Side-chain requirements of a nanobody directed at Thiohalorhabdus denitrificans dihydrofolate reductase

The surface of Thiohalorhabdus denitrificans dihydrofolate reductase covered by this nanobody was largely helical. It consisted of a helix in which glutamates were interspersed with apolar residues, together with a neighbouring phenylalanine, a loop aspartate and the amino terminus. All structures and binding effects described here were estimated by computation and would have to be confirmed by experiment.

Target sequence: MQITMIMAASDNGVIGVDNRLPWALPDDLRFFARQTRGKMVLMGRRTYDSLGPTAERPNPLPGRILLVVTGRPGDFPLECEEVVPVGSVQEGLAMAEALGEEELMVAGGHSVFMEAWPFADRILLTRVHGQFEGDTFVPDPDPRKWREVSSEHHPVDPDHAYPFTTSTLERRT

Starting nanobody sequence: EVQLVESGGGLVQAGESLRLSCAASGSVSNIVVTGWYRQPPGKQREGVAAITNDDKAYYAESVKGRFAISKANAKNTVYLQMNSLRPEDTAVYYCKVWGEGGKYWGQGTQVTVSS

Modelled complex:
């Protein structure tokens, strides 16, 4: 099973503030949707909650199976076939492995990224260009351990207040 | 530097049992998940079972209730107990470890179940 982390981080490493993104980038959201469709997606409870699930729509990412890391999986209120609580990142890895998943997507937040980082094969990194205030950060991938295999720059436009670069990073063997 | 060695495969009749072993050697630290998967003849590799370092076990639907995964931490070994074997369980069985520095693979052991 391949582990792919998918994240958006500012130039200063910010991935969030007050459980939300400090930017709105519709094309990055579409990129996220395309990259994760048809796959299992591992995320923390706060990241799941930030997607706005409801009792009527417990899966805010249709066409994906969500593995939601929470300290009390038995008390998770919105479990369904497509939204599965797990007690840890390790339990999410074990479940995906036993089910024969070829690729597990890791969508954050901070603690889930850090716990998955040693096992990740690939990072889909959106670098949002600018300095942002935030309370949640990720480190820059070490270029001695990670090779950039592609990148694409996206300029400011009427729908995007910030330029951003999408990059694919692969773990060096 | 990490080597995984599977053993315990062989030829058995349908309804019999086998116990596979996976022994890890080398400098593997912080093992978080150990799994078994299999490749049936002419088919794609498929997941079988996985266990966490705190003994939480997960199974593919096709083997649930018949197979049991377990660990012997003192021996750095993971086992797959395979009961009520069927001809459809014929495959090369591989172990895989999620540890510090990434993922590590075994060479595989053949299991053949005759009808």
């Amino acid at each position: 099973m391949q582990i792919t982390m998918i994240m958006a981080a500012s130039d200063n490493g910010v991935i969030g503030v007050d459980n939300r993104l400090p930017w709105a980038l519709p094309d990055d959201l579409r990129f996220f949707a395309r990259q994760t469709r048809g796959k299992m997606v591992l995320m923390g409870r706060r990241t799941y909650d930030s997607l706005g699930p409801t009792a009527e729509r417990p899966n805010p990412l249709p066409g994906r199976i969500l593995l939601v890391v929470t300290g009390r999986p038995g008390d998770f209120p919105l479990e369904c076939e497509e939204v599965v609580p797990v007690g840890s990142v390790q339990e999410g890895l074990a479940m995906a492995e036993a089910l024969g998943e070829e690729e597990l997507m890791v969508a954050g937040g901070h603690s889930v990224f850090m716990e998955a980082w040693p096992f990740a094969d690939r990072i889909l990194l959106t670098r949002v260009h600018g300095q942002f205030e935030g309370d949640t950060f990720v480190p820059d991938p070490d270029p001695r351990k990670w090779r950039e295999v592609s990148s694409e720059h996206h300029p400011v436009d009427p729908d995007h207040a910030y330029p951003f670069t999408t990059s694919t990073l692969e773990r060096r063997t | 530097e990490v080597q995984l060695v599977e053993s315990g495969g062989g030829l058995v009749q349908a309804g019999e049992s086998l116990r596979l072993s996976c022994a890890a050697s080398g400098s593997v630290s912080n093992i978080v998940v150990t799994g078994w998967y299999r490749q049936p003849p002419g088919k794609q590799r498929e997941g079988v079972a996985a266990i966490t370092n705190d003994d939480k076990a997960y199974y593919a639907e096709s083997v649930k209730g018949r197979f049991a995964i377990s660990k012997a931490n003192a021996k750095n070994t993971v086992y797959l107990q395979m009961n009520s074997l069927r001809p459809e369980d014929t495959a090369v069985y591989y172990c895989k470890v999620w540890g510090e520095g990434g993922k590590y693979w075994g060479q595989g052991t053949q299991v053949t179940v005759s009808s």

Residues were numbered sequentially along each chain, rather than by an antibody convention. In the starting model, the binder's CDR1 met target Q90, A94 and F119, while CDR2 lay along the helix from Q90 to E97. CDR3 placed W98 against target M1, I3, E97 and F119, and its lysines K96 and K103 formed salt bridges with target E97 and D121, respectively. Each variant was made from, and compared with, the best design so far, termed the reference.

1. With V33I and K56G in place, predicted binding was weaker than for the starting design. Binder V33 in CDR1 had rested against target Q90 and A94, and K56 in CDR2 had formed a salt bridge with target E91. The variant could not be placed reliably on the target. Crowding by isoleucine or loss of the lysine could have been responsible, and neither substitution was kept.

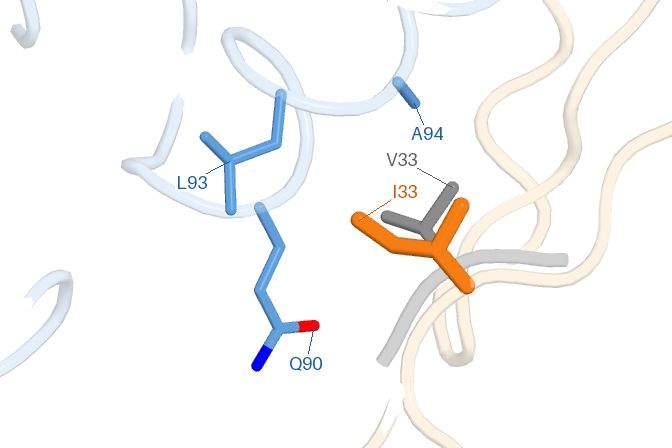
V33I beside target Q90, L93 and A94, with the old side chain in gray, the new one in orange and target residues in blue. Throughout, dashed lines are the polar contacts of just the one model drawn; the text counts only contacts that most of the models share.

2. The E100Y variant was predicted to bind far more tightly than the reference. The glutamate in CDR3 had made no consistent contact, whereas the tyrosine lay against target P118 and F119. Aromatic rings pack well on both proline and phenylalanine, so covering this apolar patch probably supplied the gain. Although binder K56 lost its salt bridge with target E91, this variant became the reference.

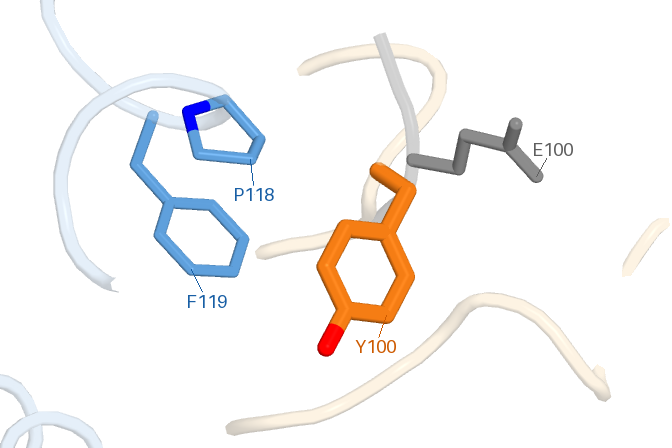
E100Y beside target P118 and F119.

3. After V32L, the computed affinity was far lower. Binder V32 in CDR1 had touched target Q90 and F119, and the leucine variant had no well-defined binding mode. Since both side chains are apolar, the loss suggested a constraint on length or shape. Valine was retained.

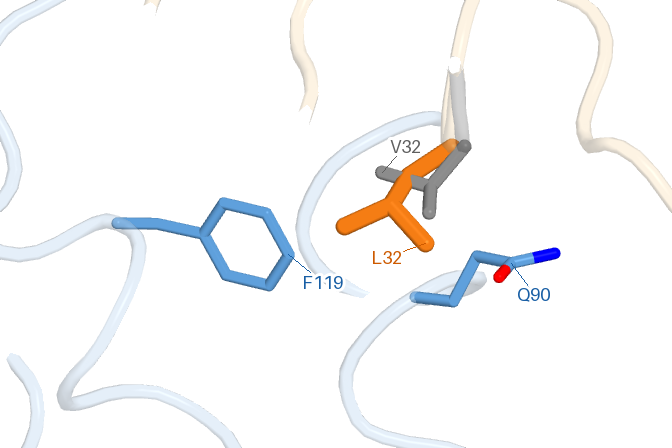
V32L, superimposed on the earlier design's pose, with target Q90 and F119.

4. Modelling A50D suggested much poorer binding. Binder A50 in CDR2 had sat against target A94, E97 and A98. No dependable complex was obtained, but aspartate would presumably have buried a charge against two alanines and close to another carboxylate. The substitution was discarded.

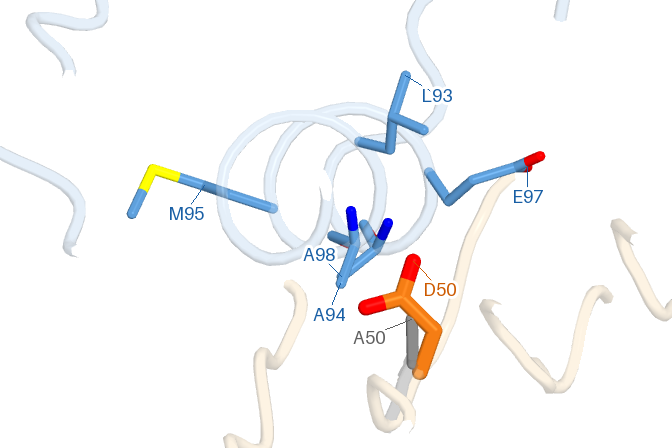
A50D, superimposed on the earlier design's pose, with target residues including A94, E97 and A98.

5. With Y100P and G101R in CDR3, binding was expected to be far weaker than for the reference. The pair removed the ring covering target P118 and F119 and put arginine in place of a glycine that had no lasting contact. The variant's position on the target was uncertain. Lost packing, a stiffer loop or the added charge might each have contributed, and neither substitution was carried forward.

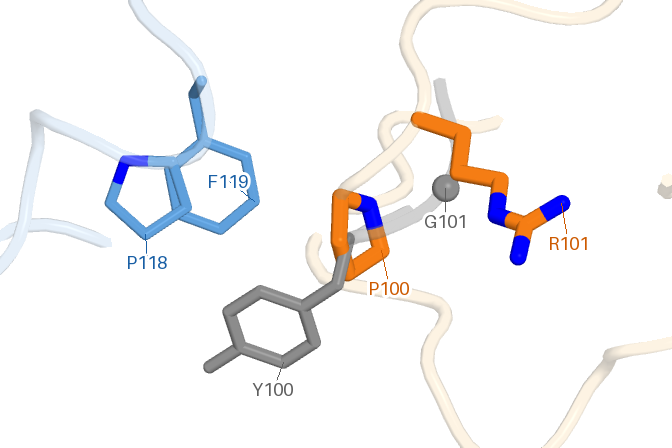
Y100P and G101R, superimposed on the earlier design's pose, with target P118 and F119.

6. The variant carrying W98N and K103L was predicted to bind far less tightly than the reference. In CDR3, W98 had contacted target M1, I3, E97 and F119, while K103 had hydrogen-bonded to the backbone of target M1 and paired with D121. No convincing arrangement of the complex emerged. The loss of a broad ring surface could not be separated from the loss of a salt bridge, and the pair was dropped.

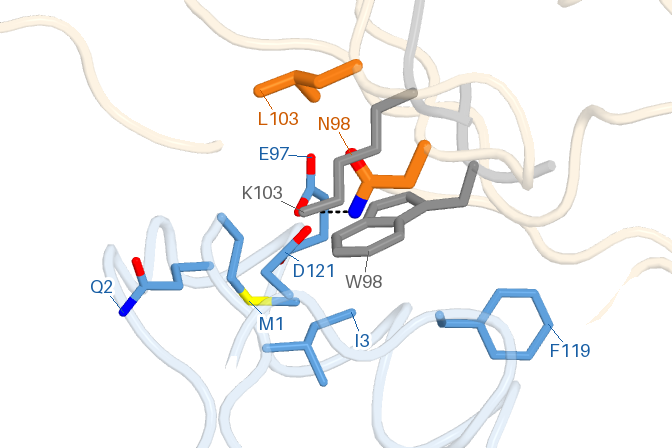
W98N and K103L with target residues including M1, I3, E97, F119 and D121.

7. After Y58T, the predicted affinity fell sharply. Binder Y58 in CDR2 had hydrogen-bonded to target E91 while lying across E91, A94 and M95. Threonine retains a hydroxyl but was probably too short to do either job, although the variant gave no reliable complex in which to check this. Tyrosine stayed.

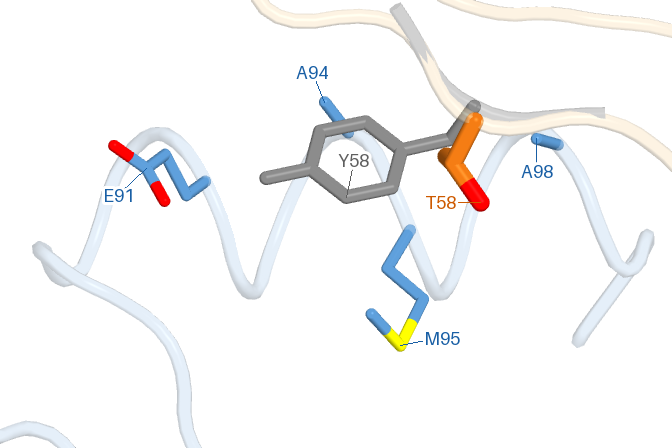
Y58T, superimposed on the earlier design's pose, with target E91, A94, M95 and A98.

8. Modelling V32P pointed to much poorer binding. Valine's contacts with target Q90 and F119 could no longer be traced, because the binder's placement was uncertain. Proline is similar in size but restricts the backbone, and may have distorted CDR1. Together with V32L, this suggested a specific fit for valine, which was kept.

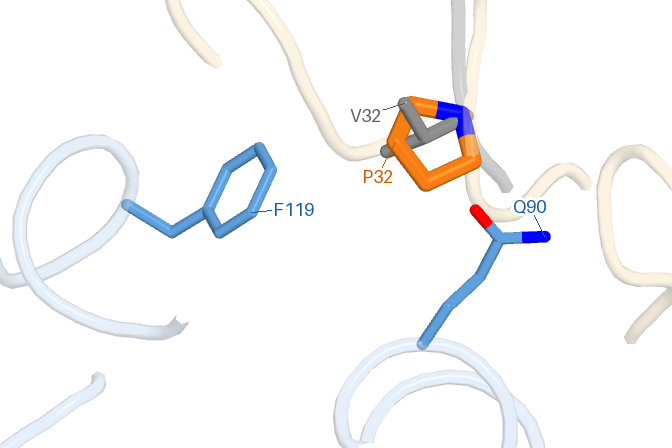
V32P, superimposed on the earlier design's pose, with target Q90 and F119.

9. With Y100W in place, computed binding was far weaker than for the reference. Tyrosine had fitted against target P118 and F119, but the tryptophan variant found no secure position. Aromatic character alone thus appeared insufficient, perhaps because the larger indole could not be accommodated. The reference was unchanged.

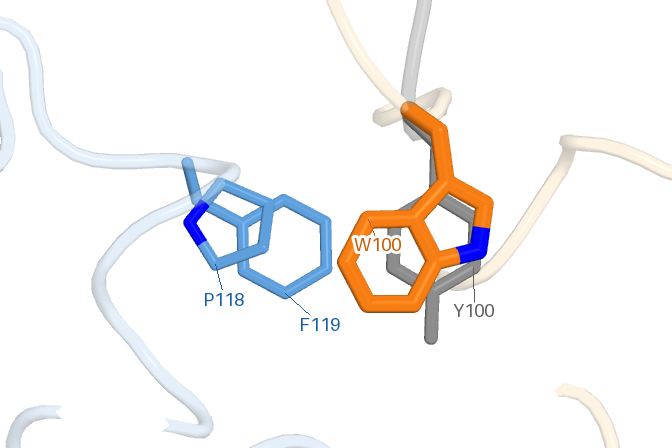
Y100W beside target P118 and F119.

10. The Y58N variant was expected to bind far less tightly than the reference and was set aside. Its complex could not be modelled with confidence. Asparagine, like threonine, can form hydrogen bonds, so the two results implied that this CDR2 position depended on tyrosine's reach to target E91, its ring over A94 and M95, or both.

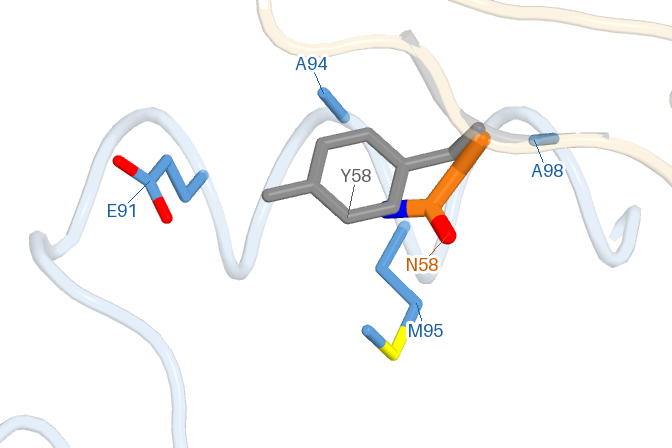
Y58N, superimposed on the earlier design's pose, with target E91, A94, M95 and A98.

11. After N53L, the modelled affinity was much lower. Binder N53 in CDR2 had formed a hydrogen bond with target Q90, which the similarly sized but apolar leucine side chain cannot make. Loss of that polar pairing was a plausible cause, though the variant's binding geometry remained unresolved. Asparagine was retained.

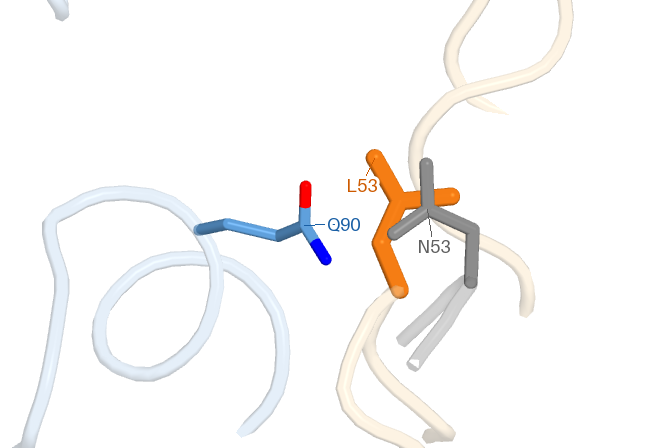
N53L, superimposed on the earlier design's pose, with target Q90.

12. Modelling D54T indicated far poorer binding. Binder D54 in CDR2 lay close to target E91, so removing its charge might have relieved a repulsion, yet the variant could not be positioned reliably. The contacts did not explain this result; a role for aspartate in shaping the loop was one possibility. D54 was kept.

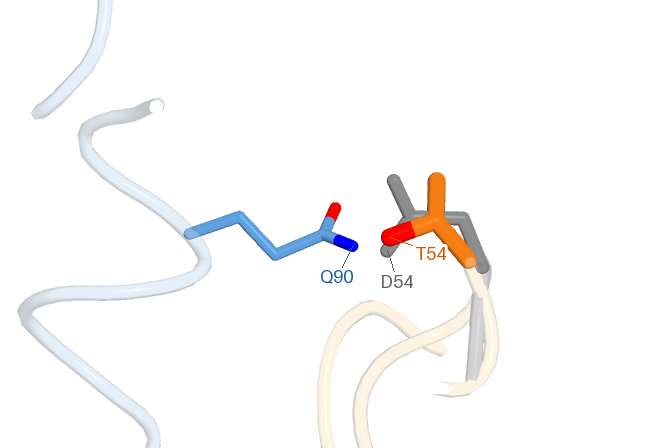
D54T, superimposed on the earlier design's pose, with target Q90.

13. With G101E in place, predicted binding was stronger than for the reference. Neither glycine nor glutamate at this CDR3 position touched the target consistently, so any benefit was presumably indirect, perhaps through reduced flexibility beside binder Y100. The design carrying E100Y and G101E became the reference.

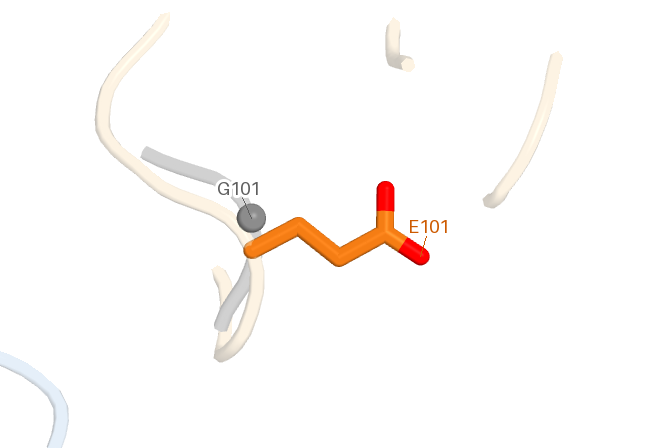
G101E in the binder, with no target residue near enough to be drawn.

14. The variant combining K56M and Y100Q was computed to bind far less tightly than the reference. Binder K56 had still rested against target E91, and binder Y100 against target P118 and F119. No trustworthy complex was found. Losing the ring was consistent with earlier results at position 100, but removing a positive charge near E91 might also have mattered. Neither substitution was adopted.

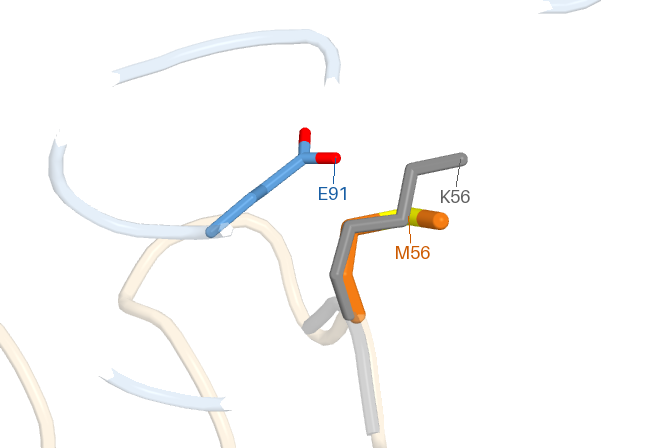
K56M, superimposed on the earlier design's pose, with target E91.

15. After V33I alone, the predicted affinity was far lower. Valine had contacted target Q90 and A94, whereas isoleucine contacted L93 and A94, and binder Y100 lost its packing against target P118. One extra carbon in CDR1 may therefore have shifted the binder enough to disturb CDR3. Valine remained in the reference.

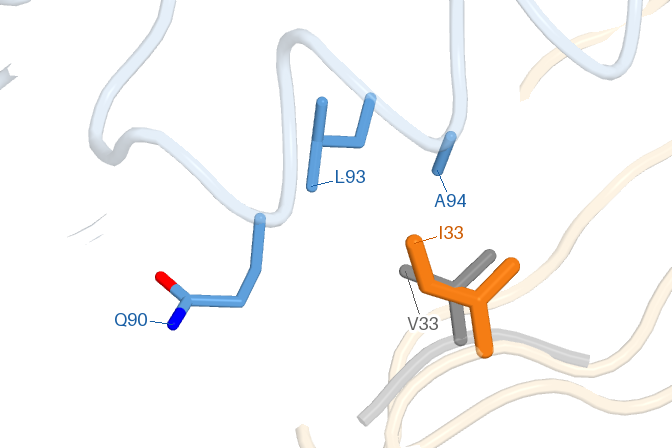
V33I beside target Q90, L93 and A94.

16. Modelling Y100P on its own suggested much poorer binding, and it was not kept. Proline only grazed target P118 and F119, where tyrosine had packed against both. Reduced coverage of this patch, possibly compounded by a constrained backbone, was the likely cause.

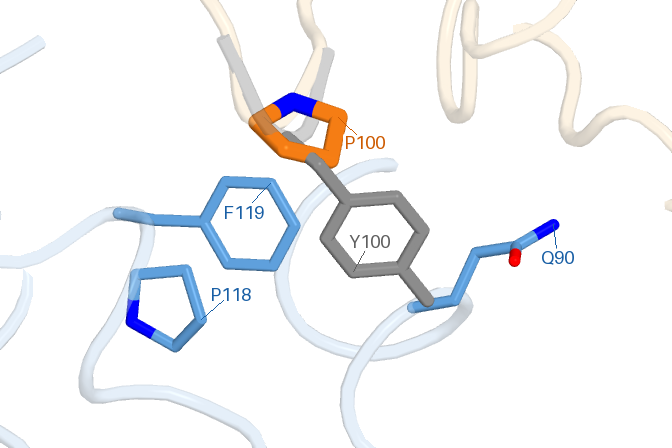
Y100P beside target Q90, P118 and F119.

17. With N30D and W98I in place, binding was predicted to be far stronger than for the reference. Position 30 in CDR1 made no persistent contact before or after. In CDR3, isoleucine kept tryptophan's contacts with target E97 and F119 but exchanged M1 and I3 for L93. Binder K103 moved its hydrogen bond from the backbone of target M1 to that of F119, and binder Y37 in the framework gained one to the backbone of target E97. The smaller apolar side chain may have let the binder settle closer to the helix, but neither substitution was tested alone. Both entered the reference.

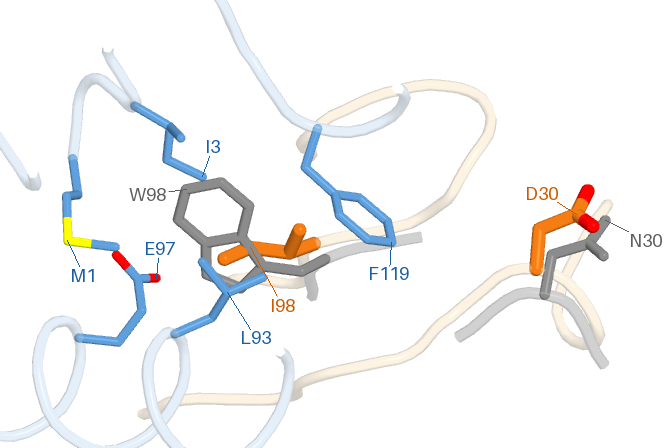
W98I and N30D with target M1, I3, L93, E97 and F119.

18. The variant carrying V32Q and T52Y was predicted to bind less tightly than the reference. In CDR1, glutamine preserved the contact with target F119 and replaced packing against Q90 with a hydrogen bond. In CDR2, tyrosine touched target Q90 and E91 as threonine had, and binder D54 no longer lay near the like charge of target E91. These apparently benign changes did not account for the loss, and neither substitution was retained.

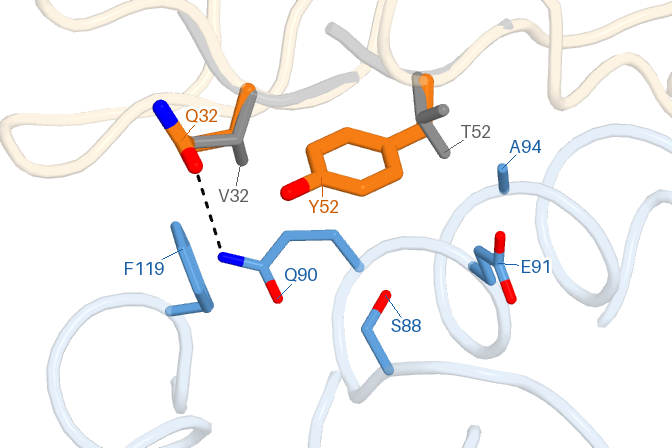
T52Y and V32Q with target residues including Q90, E91 and F119.

The best design overall was variant 17, which carried N30D, W98I, E100Y and G101E. Its interface was modelled with confidence, and its predicted binding was far stronger than that of the starting nanobody.

Final nanobody sequence: EVQLVESGGGLVQAGESLRLSCAASGSVSDIVVTGWYRQPPGKQREGVAAITNDDKAYYAESVKGRFAISKANAKNTVYLQMNSLRPEDTAVYYCKVIGYEGKYWGQGTQVTVSS

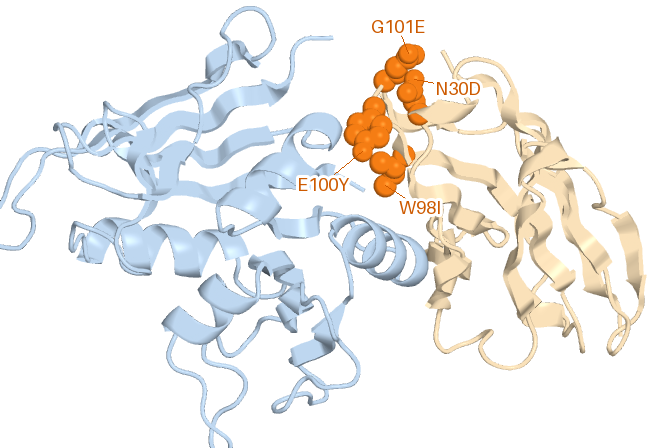
The whole final complex, with the target in pale blue, the binder in pale orange and side chains that differ from the start as orange spheres.

Taken together, the predictions favored a binder that covered both the target helix and the adjacent P118 and F119 patch. The patch was best served by tyrosine at binder position 100, in preference to glutamate, proline or tryptophan. Along the helix, the models favored compact apolar residues at binder V32, V33 and A50, a polar N53 facing target Q90, and a tyrosine at 58 spanning target E91, A94 and M95. Isoleucine at binder position 98, against target L93, E97 and F119, was favored in combination with D30. Binder D54 and E101 were also preferred, for reasons the contacts left open.

In the final model, binder K96 and Y37 engaged target E97 and binder K103 paired with target D121, although their individual contributions were not isolated. The predictions argued against extra bulk at binder positions 32 and 33, proline at 32 or 100, a carboxylate at 50, leucine at 53 and short polar side chains at 58.